Target, DUF721 domain-containing protein (residues unprefixed): MALDFIINFDNQQSEIFTMSEDLHGKIFSTSTCWKSLKQLKRIRDYYTVNVVFNASNLAILITDLTQIMSQIENFTPELQRIIITLKQKNIKQLRVTGD

Starting antibody Fv (heavy chain H: and light chain L:, each numbered sequentially): VH: QVQLVQSGAEVKKPGSSVKVSCKASGYTFNNHAMSWVRQAPGQGLEWIGGIVPLVLFTNYNAKFQGRVTITVDKSTTTAYMELSSLRSEDTAVYFCARNNFRTDSHAMDVWGQGTTVTVSS VL: DIQMTQSPSSLSASVGDRVTITCKASQSIDDDLAWYQQKPGKAPKFLIYAASNRASGVPDRFSGSGSGTDFTLTISSLQPEDFATYFCQQGDELPKTFGQGTKLEIK

Co-folded model of the target and the binder:
Amino acid sequence: MALDFIINFDNQQSEIFTMSEDLHGKIFSTSTCWKSLKQLKRIRDYYTVNVVFNASNLAILITDLTQIMSQIENFTPELQRIIITLKQKNIKQLRVTGD
Amino acid sequence: QVQLVQSGAEVKKPGSSVKVSCKASGYTFNNHAMSWVRQAPGQGLEWIGGIVPLVLFTNYNAKFQGRVTITVDKSTTTAYMELSSLRSEDTAVYFCARNNFRTDSHAMDVWGQGTTVTVSS
Amino acid sequence: DIQMTQSPSSLSASVGDRVTITCKASQSIDDDLAWYQQKPGKAPKFLIYAASNRASGVPDRFSGSGSGTDFTLTISSLQPEDFATYFCQQGDELPKTFGQGTKLEIK
Repeated sequence: MALDFIINFDNQQSEIFTMSEDLHGKIFSTSTCWKSLKQLKRIRDYYTVNVVFNASNLAILITDLTQIMSQIENFTPELQRIIITLKQKNIKQLRVTGD
Repeated sequence: QVQLVQSGAEVKKPGSSVKVSCKASGYTFNNHAMSWVRQAPGQGLEWIGGIVPLVLFTNYNAKFQGRVTITVDKSTTTAYMELSSLRSEDTAVYFCARNNFRTDSHAMDVWGQGTTVTVSS
Repeated sequence: DIQMTQSPSSLSASVGDRVTITCKASQSIDDDLAWYQQKPGKAPKFLIYAASNRASGVPDRFSGSGSGTDFTLTISSLQPEDFATYFCQQGDELPKTFGQGTKLEIK
């Protein structure tokens, strides 16, 4: 099972991608500061996640993900690709959902 | 010892540009976002924008969008803020400030000494 | 943008007084509020983060409280070095925004 990331752009196009269960587990482990990361912690509960990020709190989420990346023992290619995808211009909103 | 040391005061004419530097020391530069904040004479604080150095992700206050560019040089641990098309109302003290990721807040925990920019004809 | 409104704009007090400054947000910011102290000609100094936590080296006479939209900074026994301007700042949404400031003057 994976988290779905649904991007809606200003031009009404959308893009969908996923965060794997393995990466989610690494992010929300005891070895990271995830509890202190305001926007990131909103996607912690894998089974009940259904959250929307506007452009402002998406920017904060990217910052939070970048901080977690620096705390994981190695960069994961998956997390790096997610951050690159979320950095795209003209994103109106992001929805993250468990299904 | 965490320090942010900014470049010196600038006097500029309207329509020109200014580039202020902020040299960081005493911490891992890539691990903290850097914000730029200004304060006009006798006025409050205004957030201009910020950068996340590790991934070169920038955000700007819409008020300055199109006139401001924030960059970093990782090799010298220096942040830069360039403001173009200067107007007299851009006269202010400009601060760099490090974001405090470690303490669960997006507050700015260390501030540079400030750079006075005066725009006059 | 989230508007931050401080009260009062200025305040006169004596050494030893208990002082309370308030900050209101135009929408809920949970606890994502910081307080700063600024003396003339100096950079702001980080005091309080996450509404209620003192930054390193800040005396325990400074305390913060609140969540949602209403926040307070309290100085329990005012000292000579506490005369300054105080700003609140929200980090819940971009752009980050500050209150207009509260100037604390010696009586």

Every structure and binding outcome here is a computed prediction, not a measurement.

## Round 1

Q: Might the H:p.Val55Ile/H:p.Phe101Pro/H:p.Arg102Leu variant be expected to bind the target more poorly?

A: No; it should bind better, and it becomes the incumbent. In CDR-H2, H:Ile55 keeps valine's contact with Thr66 and backbone hydrogen bond to Lys87, but loses Ile83. In CDR-H3, H:Pro101 still rests against Gln67 and adds a backbone hydrogen bond to Ser36, while H:Leu102 meets Cys33 where arginine had no lasting partner. The added CDR-H3 contacts may help, though no mutation can be credited individually.

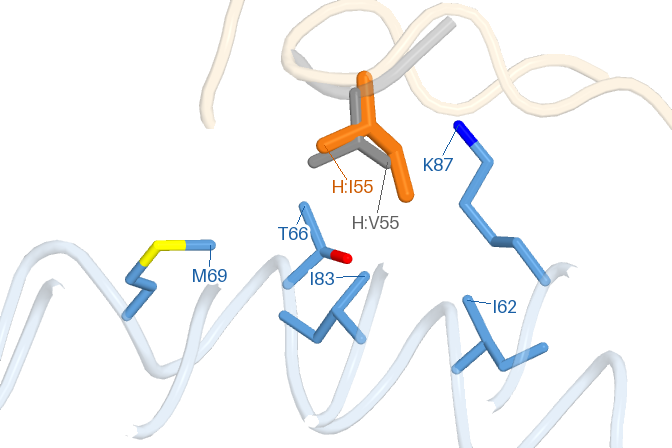
H:p.Val55Ile, old side chain gray and new orange, with target Ile62, Thr66, Met69, Ile83 and Lys87 in blue. Each close-up shows one of several predicted models, with close polar atoms joined by dashes; only those that persist from model to model count as bonds in the text.

## Round 2

Q: Would H:p.Asp104Ser make the binder better?

A: Probably, yes, and it is carried forward. This CDR-H3 residue only grazes Ser36 before, and Ser36 and Lys38 after. Elsewhere, L:Asp30 and L:Asp32 gain salt bridges to Lys38, although H:Ala33 and H:His106 lose contacts. Removing a competing negative charge may free the lysine to pair with the light chain.

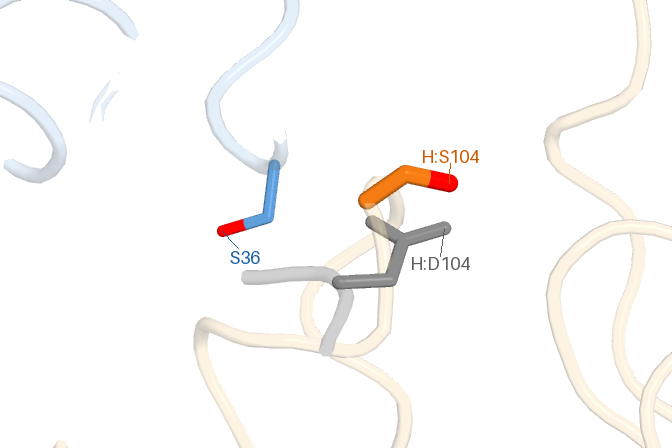
H:p.Asp104Ser beside target Ser36.

## Round 3

Q: Does L:p.Asp32Glu do anything to binding at all?

A: Not really; it is predicted to be neutral, so the incumbent stays. Either acid at this CDR-L1 position lies against Lys38 and forms a salt bridge. L:Asp31 gains a bridge to that lysine as L:Asp92 loses one, plausibly an even trade.

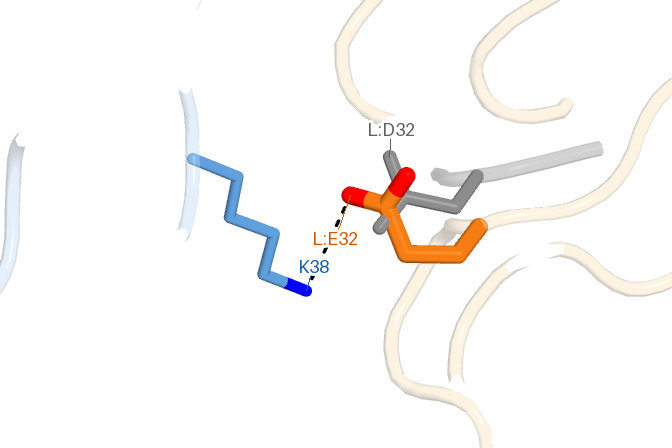
L:p.Asp32Glu beside target Lys38.

## Round 4

Q: How does L:p.Asp30Thr affect this binder compared with the incumbent?

A: It probably matches the incumbent, which is retained. Aspartate's packing and salt bridge with Lys38 give way to a hydrogen bond from threonine. A neutral polar partner may suffice because other acids surround the lysine.

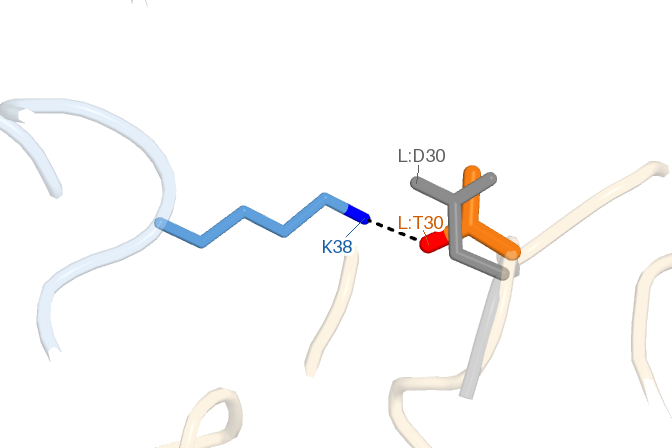
L:p.Asp30Thr beside target Lys38.

## Round 5

Q: What happens to binding if we go with H:p.Leu56Asp/H:p.Phe57Met/L:p.Gly91His?

A: Predicted binding gets far weaker, and the incumbent stands. Beforehand, H:Phe57 lies against Ala59, Ile62 and Lys87, L:Gly91 skims Ile60, and H:Leu56 has no stable contact. The variant cannot be placed reliably on the target, so contacts cannot identify the cause.

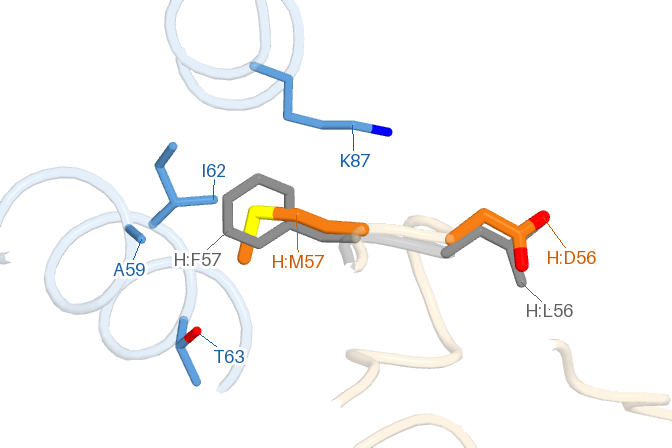
H:p.Leu56Asp/H:p.Phe57Met with target Ala59, Ile62, Thr63 and Lys87.

## Round 6

Q: Might the H:p.Asn59Asp variant be expected to bind more poorly?

A: Yes, far poorer binding is expected, and it is set aside. Both side chains merely brush the target's Ala59, so contacts do not explain the drop. One possibility is the cost of partly shielding a charge from water beside a nonpolar surface.

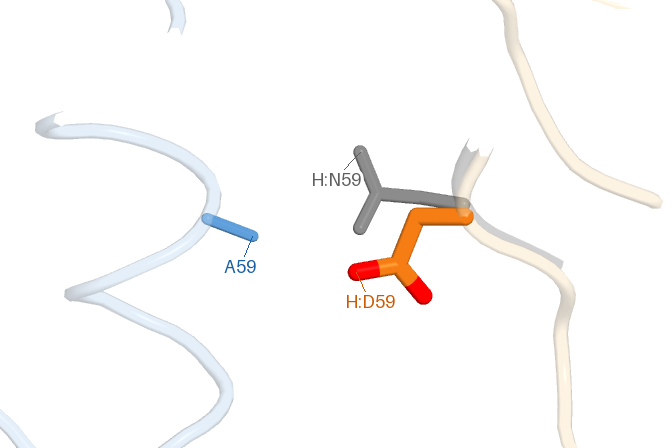
H:p.Asn59Asp beside target Ala59.

## Round 7

Q: Would H:p.Val52Thr/H:p.Ile55Trp/L:p.Asp30Glu make the binder better?

A: Probably not; it looks worse, and the incumbent holds. H:Thr52 keeps valine's contacts with Thr63 and Thr66, and L:Glu30 keeps the Lys38 salt bridge. H:Trp55 retains isoleucine's contacts and also reaches Met69, Gln80, Ile83 and Ile84. More contact need not mean a better fit: tryptophan's bulk or threonine's polarity may carry a cost.

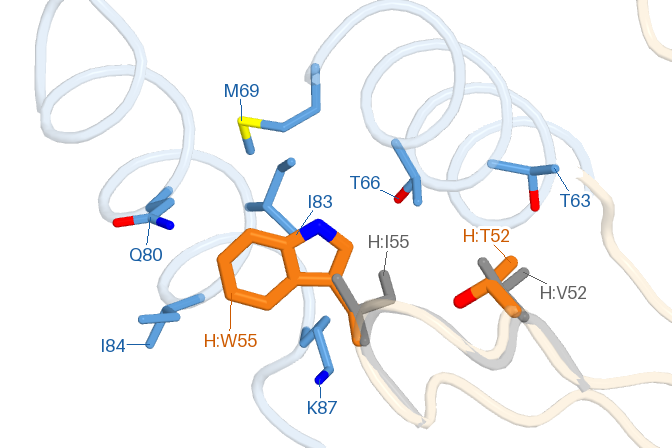
H:p.Val52Thr/H:p.Ile55Trp with target Thr63, Thr66, Met69, Gln80, Ile83, Ile84 and Lys87.

## Round 8

Q: Does H:p.Val52Gly/H:p.Leu54Val/L:p.Ile29Gln do anything to binding at all?

A: Yes, it greatly weakens predicted binding and is dropped. In the incumbent, H:Val52 and H:Leu54 together cover Thr63, Thr66 and Met69, while L:Ile29 grazes Lys38. Trimming both heavy-chain side chains could strip packing from that helical surface, but the modelled complex is too uncertain to show it.

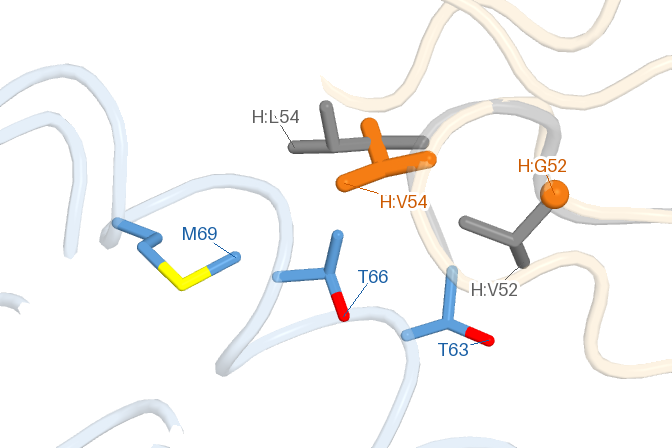
H:p.Val52Gly/H:p.Leu54Val, overlaid on the incumbent's pose, with target Thr63, Thr66 and Met69.

## Round 9

Q: How does H:p.Leu54Thr/H:p.Ile55Gln/L:p.Asp32Glu compare with the incumbent?

A: It probably underperforms by a wide margin and is not kept. H:Thr54 loses Met69 and scarcely reaches Thr66. H:Gln55 retains the old contacts and adds Ile83, while L:Glu32 touches Lys38 but lacks the salt bridge. Since L:p.Asp32Glu alone looks neutral, suspicion falls on making two hydrophobic CDR-H2 residues polar.

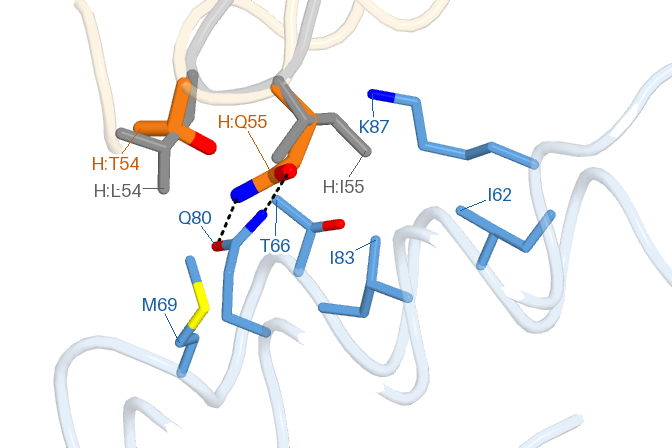
H:p.Leu54Thr/H:p.Ile55Gln with target Ile62, Thr66, Met69, Gln80, Ile83 and Lys87.

## Round 10

Q: What happens to binding with H:p.Ala33Thr/H:p.Ile55Val/H:p.Leu56Asp?

A: It is expected to weaken, leaving the incumbent in place. H:Val55 keeps the backbone bond to Lys87 but trades Thr66 for Ile83. H:Thr33 and H:Asp56, at previously unengaged positions, just reach Thr63 and Lys87 respectively, and H:His106 loses its hydrogen bond to Asp64. Either loss could contribute.

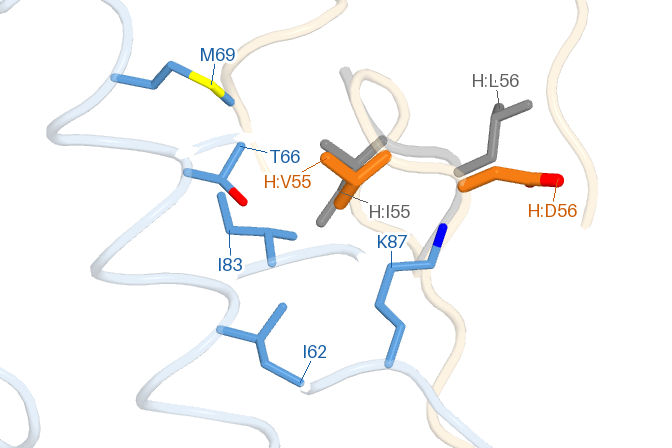
H:p.Ile55Val/H:p.Leu56Asp with target Ile62, Thr66, Met69, Ile83 and Lys87.

## Round 11

Q: Might H:p.Ala33Asp/H:p.Thr103Tyr/L:p.Asp92Tyr be expected to bind more poorly?

A: Yes, poorer binding is expected, so the incumbent remains. H:Asp33 gains a hydrogen bond to Gln67, and H:Tyr103 a glancing contact with Ser36. In CDR-L3, L:Tyr92 swaps the Lys38 salt bridge for a backbone bond to Gln39. L:Asp31 replaces L:Asp30 at Lys38, and H:Leu102 leaves Cys33. Reduced charge pairing and lost packing may outweigh the gains.

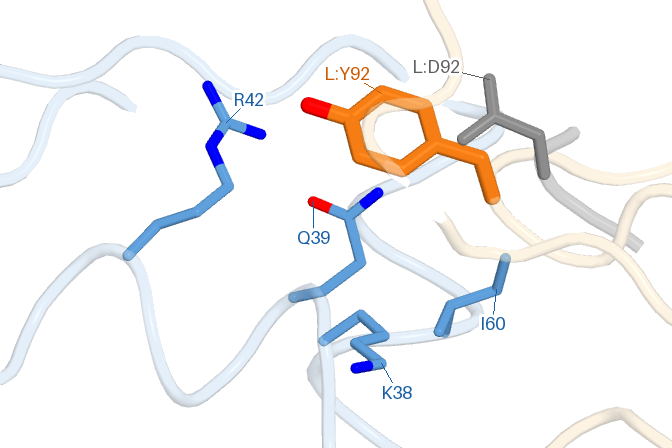
L:p.Asp92Tyr with target Lys38, Gln39, Arg42 and Ile60.

## Round 12

Q: Would H:p.Leu54Ile/H:p.Ser104Asp/L:p.Asp30Glu make the binder better?

A: Probably not; it looks far worse and is discarded. H:Ile54 still meets Thr66 and Met69, and H:Asp104, like serine, skims Ser36 and Lys38. L:Glu30 loses hold of Lys38, although H:Ser105 and H:His106 gain contacts. This fits the charge competition suggested in round 2, without isolating it.

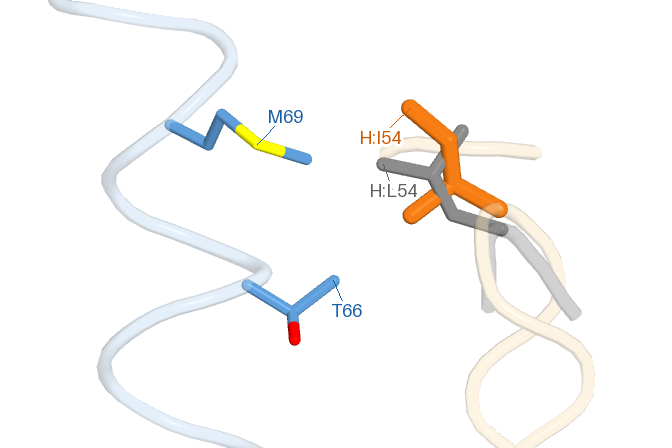
H:p.Leu54Ile with target Thr66 and Met69.

## Round 13

Q: Does H:p.Asn31Asp/L:p.Asp30Lys/L:p.Asp92Asn do anything to binding?

A: Yes, it should weaken it sharply, and the incumbent stays. Beforehand, H:Asn31 brushes Gln67, while L:Asp30 and L:Asp92 form salt bridges with Lys38. Reversing one charge and removing the other plausibly disfavors that lysine, but the variant has no dependable placement from which to read contacts.

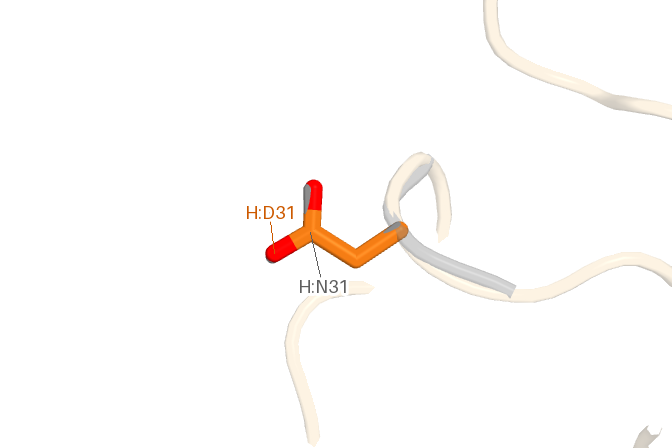
H:p.Asn31Asp, overlaid on the incumbent's pose, with no target residue near enough to draw.

## Round 14

Q: How does H:p.Pro101Tyr/L:p.Asp32Tyr/L:p.Asp92Val fare against the incumbent?

A: It probably underperforms and is not adopted. H:Tyr101 keeps the Gln67 contact and makes a backbone bond to Ser36. L:Tyr32 and L:Val92 touch Lys38 but cannot replace the salt bridges, a likely cost. H:Leu102 also leaves Cys33, and L:Leu94 loses its backbone bond to Ser56.

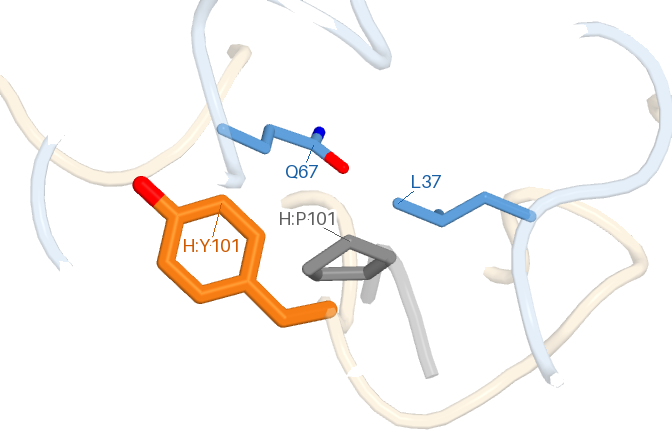
H:p.Pro101Tyr with target Leu37 and Gln67.

## Round 15

Q: What happens to binding if we go with H:p.Ile55Thr?

A: Modelled binding gets weaker, so isoleucine stays. Threonine preserves the Thr66 packing and Lys87 backbone bond, and adds a hydrogen bond to Thr66. That bond apparently fails to repay the loss of hydrophobic surface.

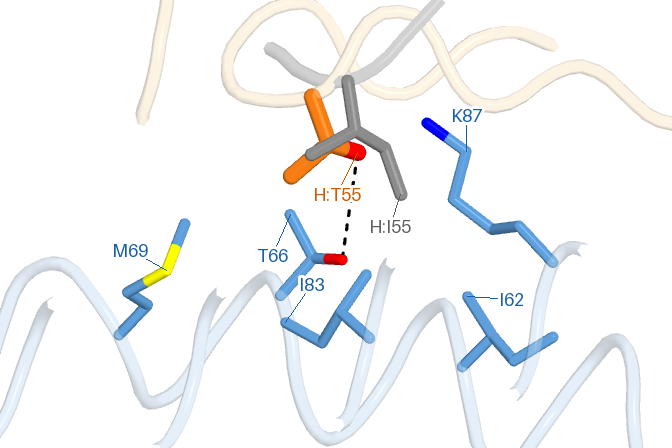
H:p.Ile55Thr with target Ile62, Thr66, Met69, Ile83 and Lys87.

## Round 16

Q: Might H:p.Phe57Met/H:p.Asn59Met/H:p.His106Ser be expected to bind more poorly?

A: No; it should bind better, and it becomes the incumbent. H:Met57 preserves phenylalanine's contacts with Ala59, Ile62 and Lys87, and H:Met59 settles against Ala59, which asparagine only brushed. H:Ser106 gives up the hydrogen bond to Asp64 and L:Asp32 loses its salt bridge, but H:Ala33 and H:Asn99 gain hydrogen bonds to Gln67. Nonpolar cover for Ala59 would fit round 6, though the mutations' effects cannot be separated.

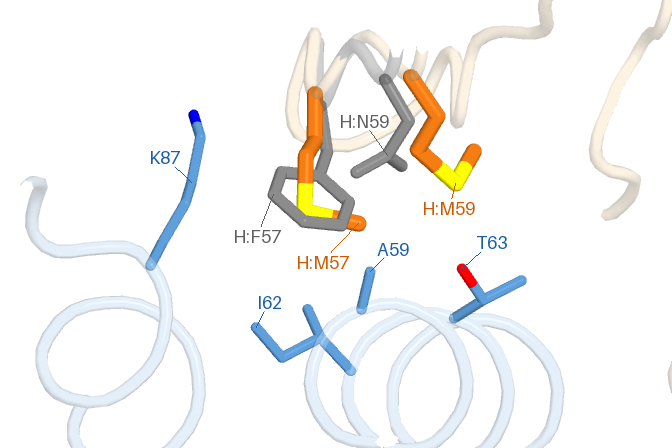
H:p.Phe57Met/H:p.Asn59Met with target Ala59, Ile62, Thr63 and Lys87.

## What the predictions favor

The best design combines rounds 1, 2 and 16 and is predicted to bind far better than the start: VH: QVQLVQSGAEVKKPGSSVKVSCKASGYTFNNHAMSWVRQAPGQGLEWIGGIVPLILMTMYNAKFQGRVTITVDKSTTTAYMELSSLRSEDTAVYFCARNNPLTSSSAMDVWGQGTTVTVSS VL: DIQMTQSPSSLSASVGDRVTITCKASQSIDDDLAWYQQKPGKAPKFLIYAASNRASGVPDRFSGSGSGTDFTLTISSLQPEDFATYFCQQGDELPKTFGQGTKLEIK

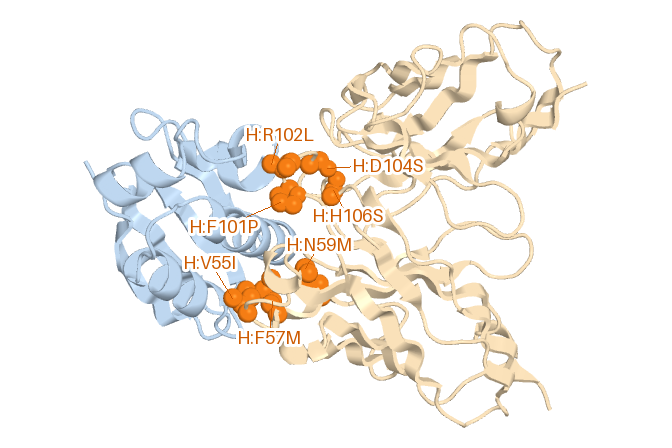
The final complex, target pale blue and binder pale orange, with side chains that differ from the start as orange spheres.

The predictions favor a hydrophobic CDR-H2 against the target's helices: H:Val52 and H:Leu54 over Thr63, Thr66 and Met69, H:Ile55 against Thr66, Ile83 and Lys87, and H:Met57 and H:Met59 around Ala59. In CDR-H3, they favor nonpolar H:Pro101 and H:Leu102 at Cys33, with small, neutral H:Ser104 nearby. Hydrogen bonds tie H:Ser105 to Ser36, Lys38 and Asp64, and H:Ala33 and H:Asn99 to Gln67.

On the light chain, they favor acids around Lys38, with salt bridges from L:Asp30 and L:Asp92, while L:Leu94 holds Ser56 and Ile60. Either L:Thr30 or L:Glu32 alone appears tolerated.

The clearest things to avoid, judging from single mutations, are aspartate at H:59 or H:104 and threonine at H:55. Combined mutations also argue, less directly, against smaller or polar residues at H:52 and H:54, tryptophan at H:55, and removing several acids from around Lys38.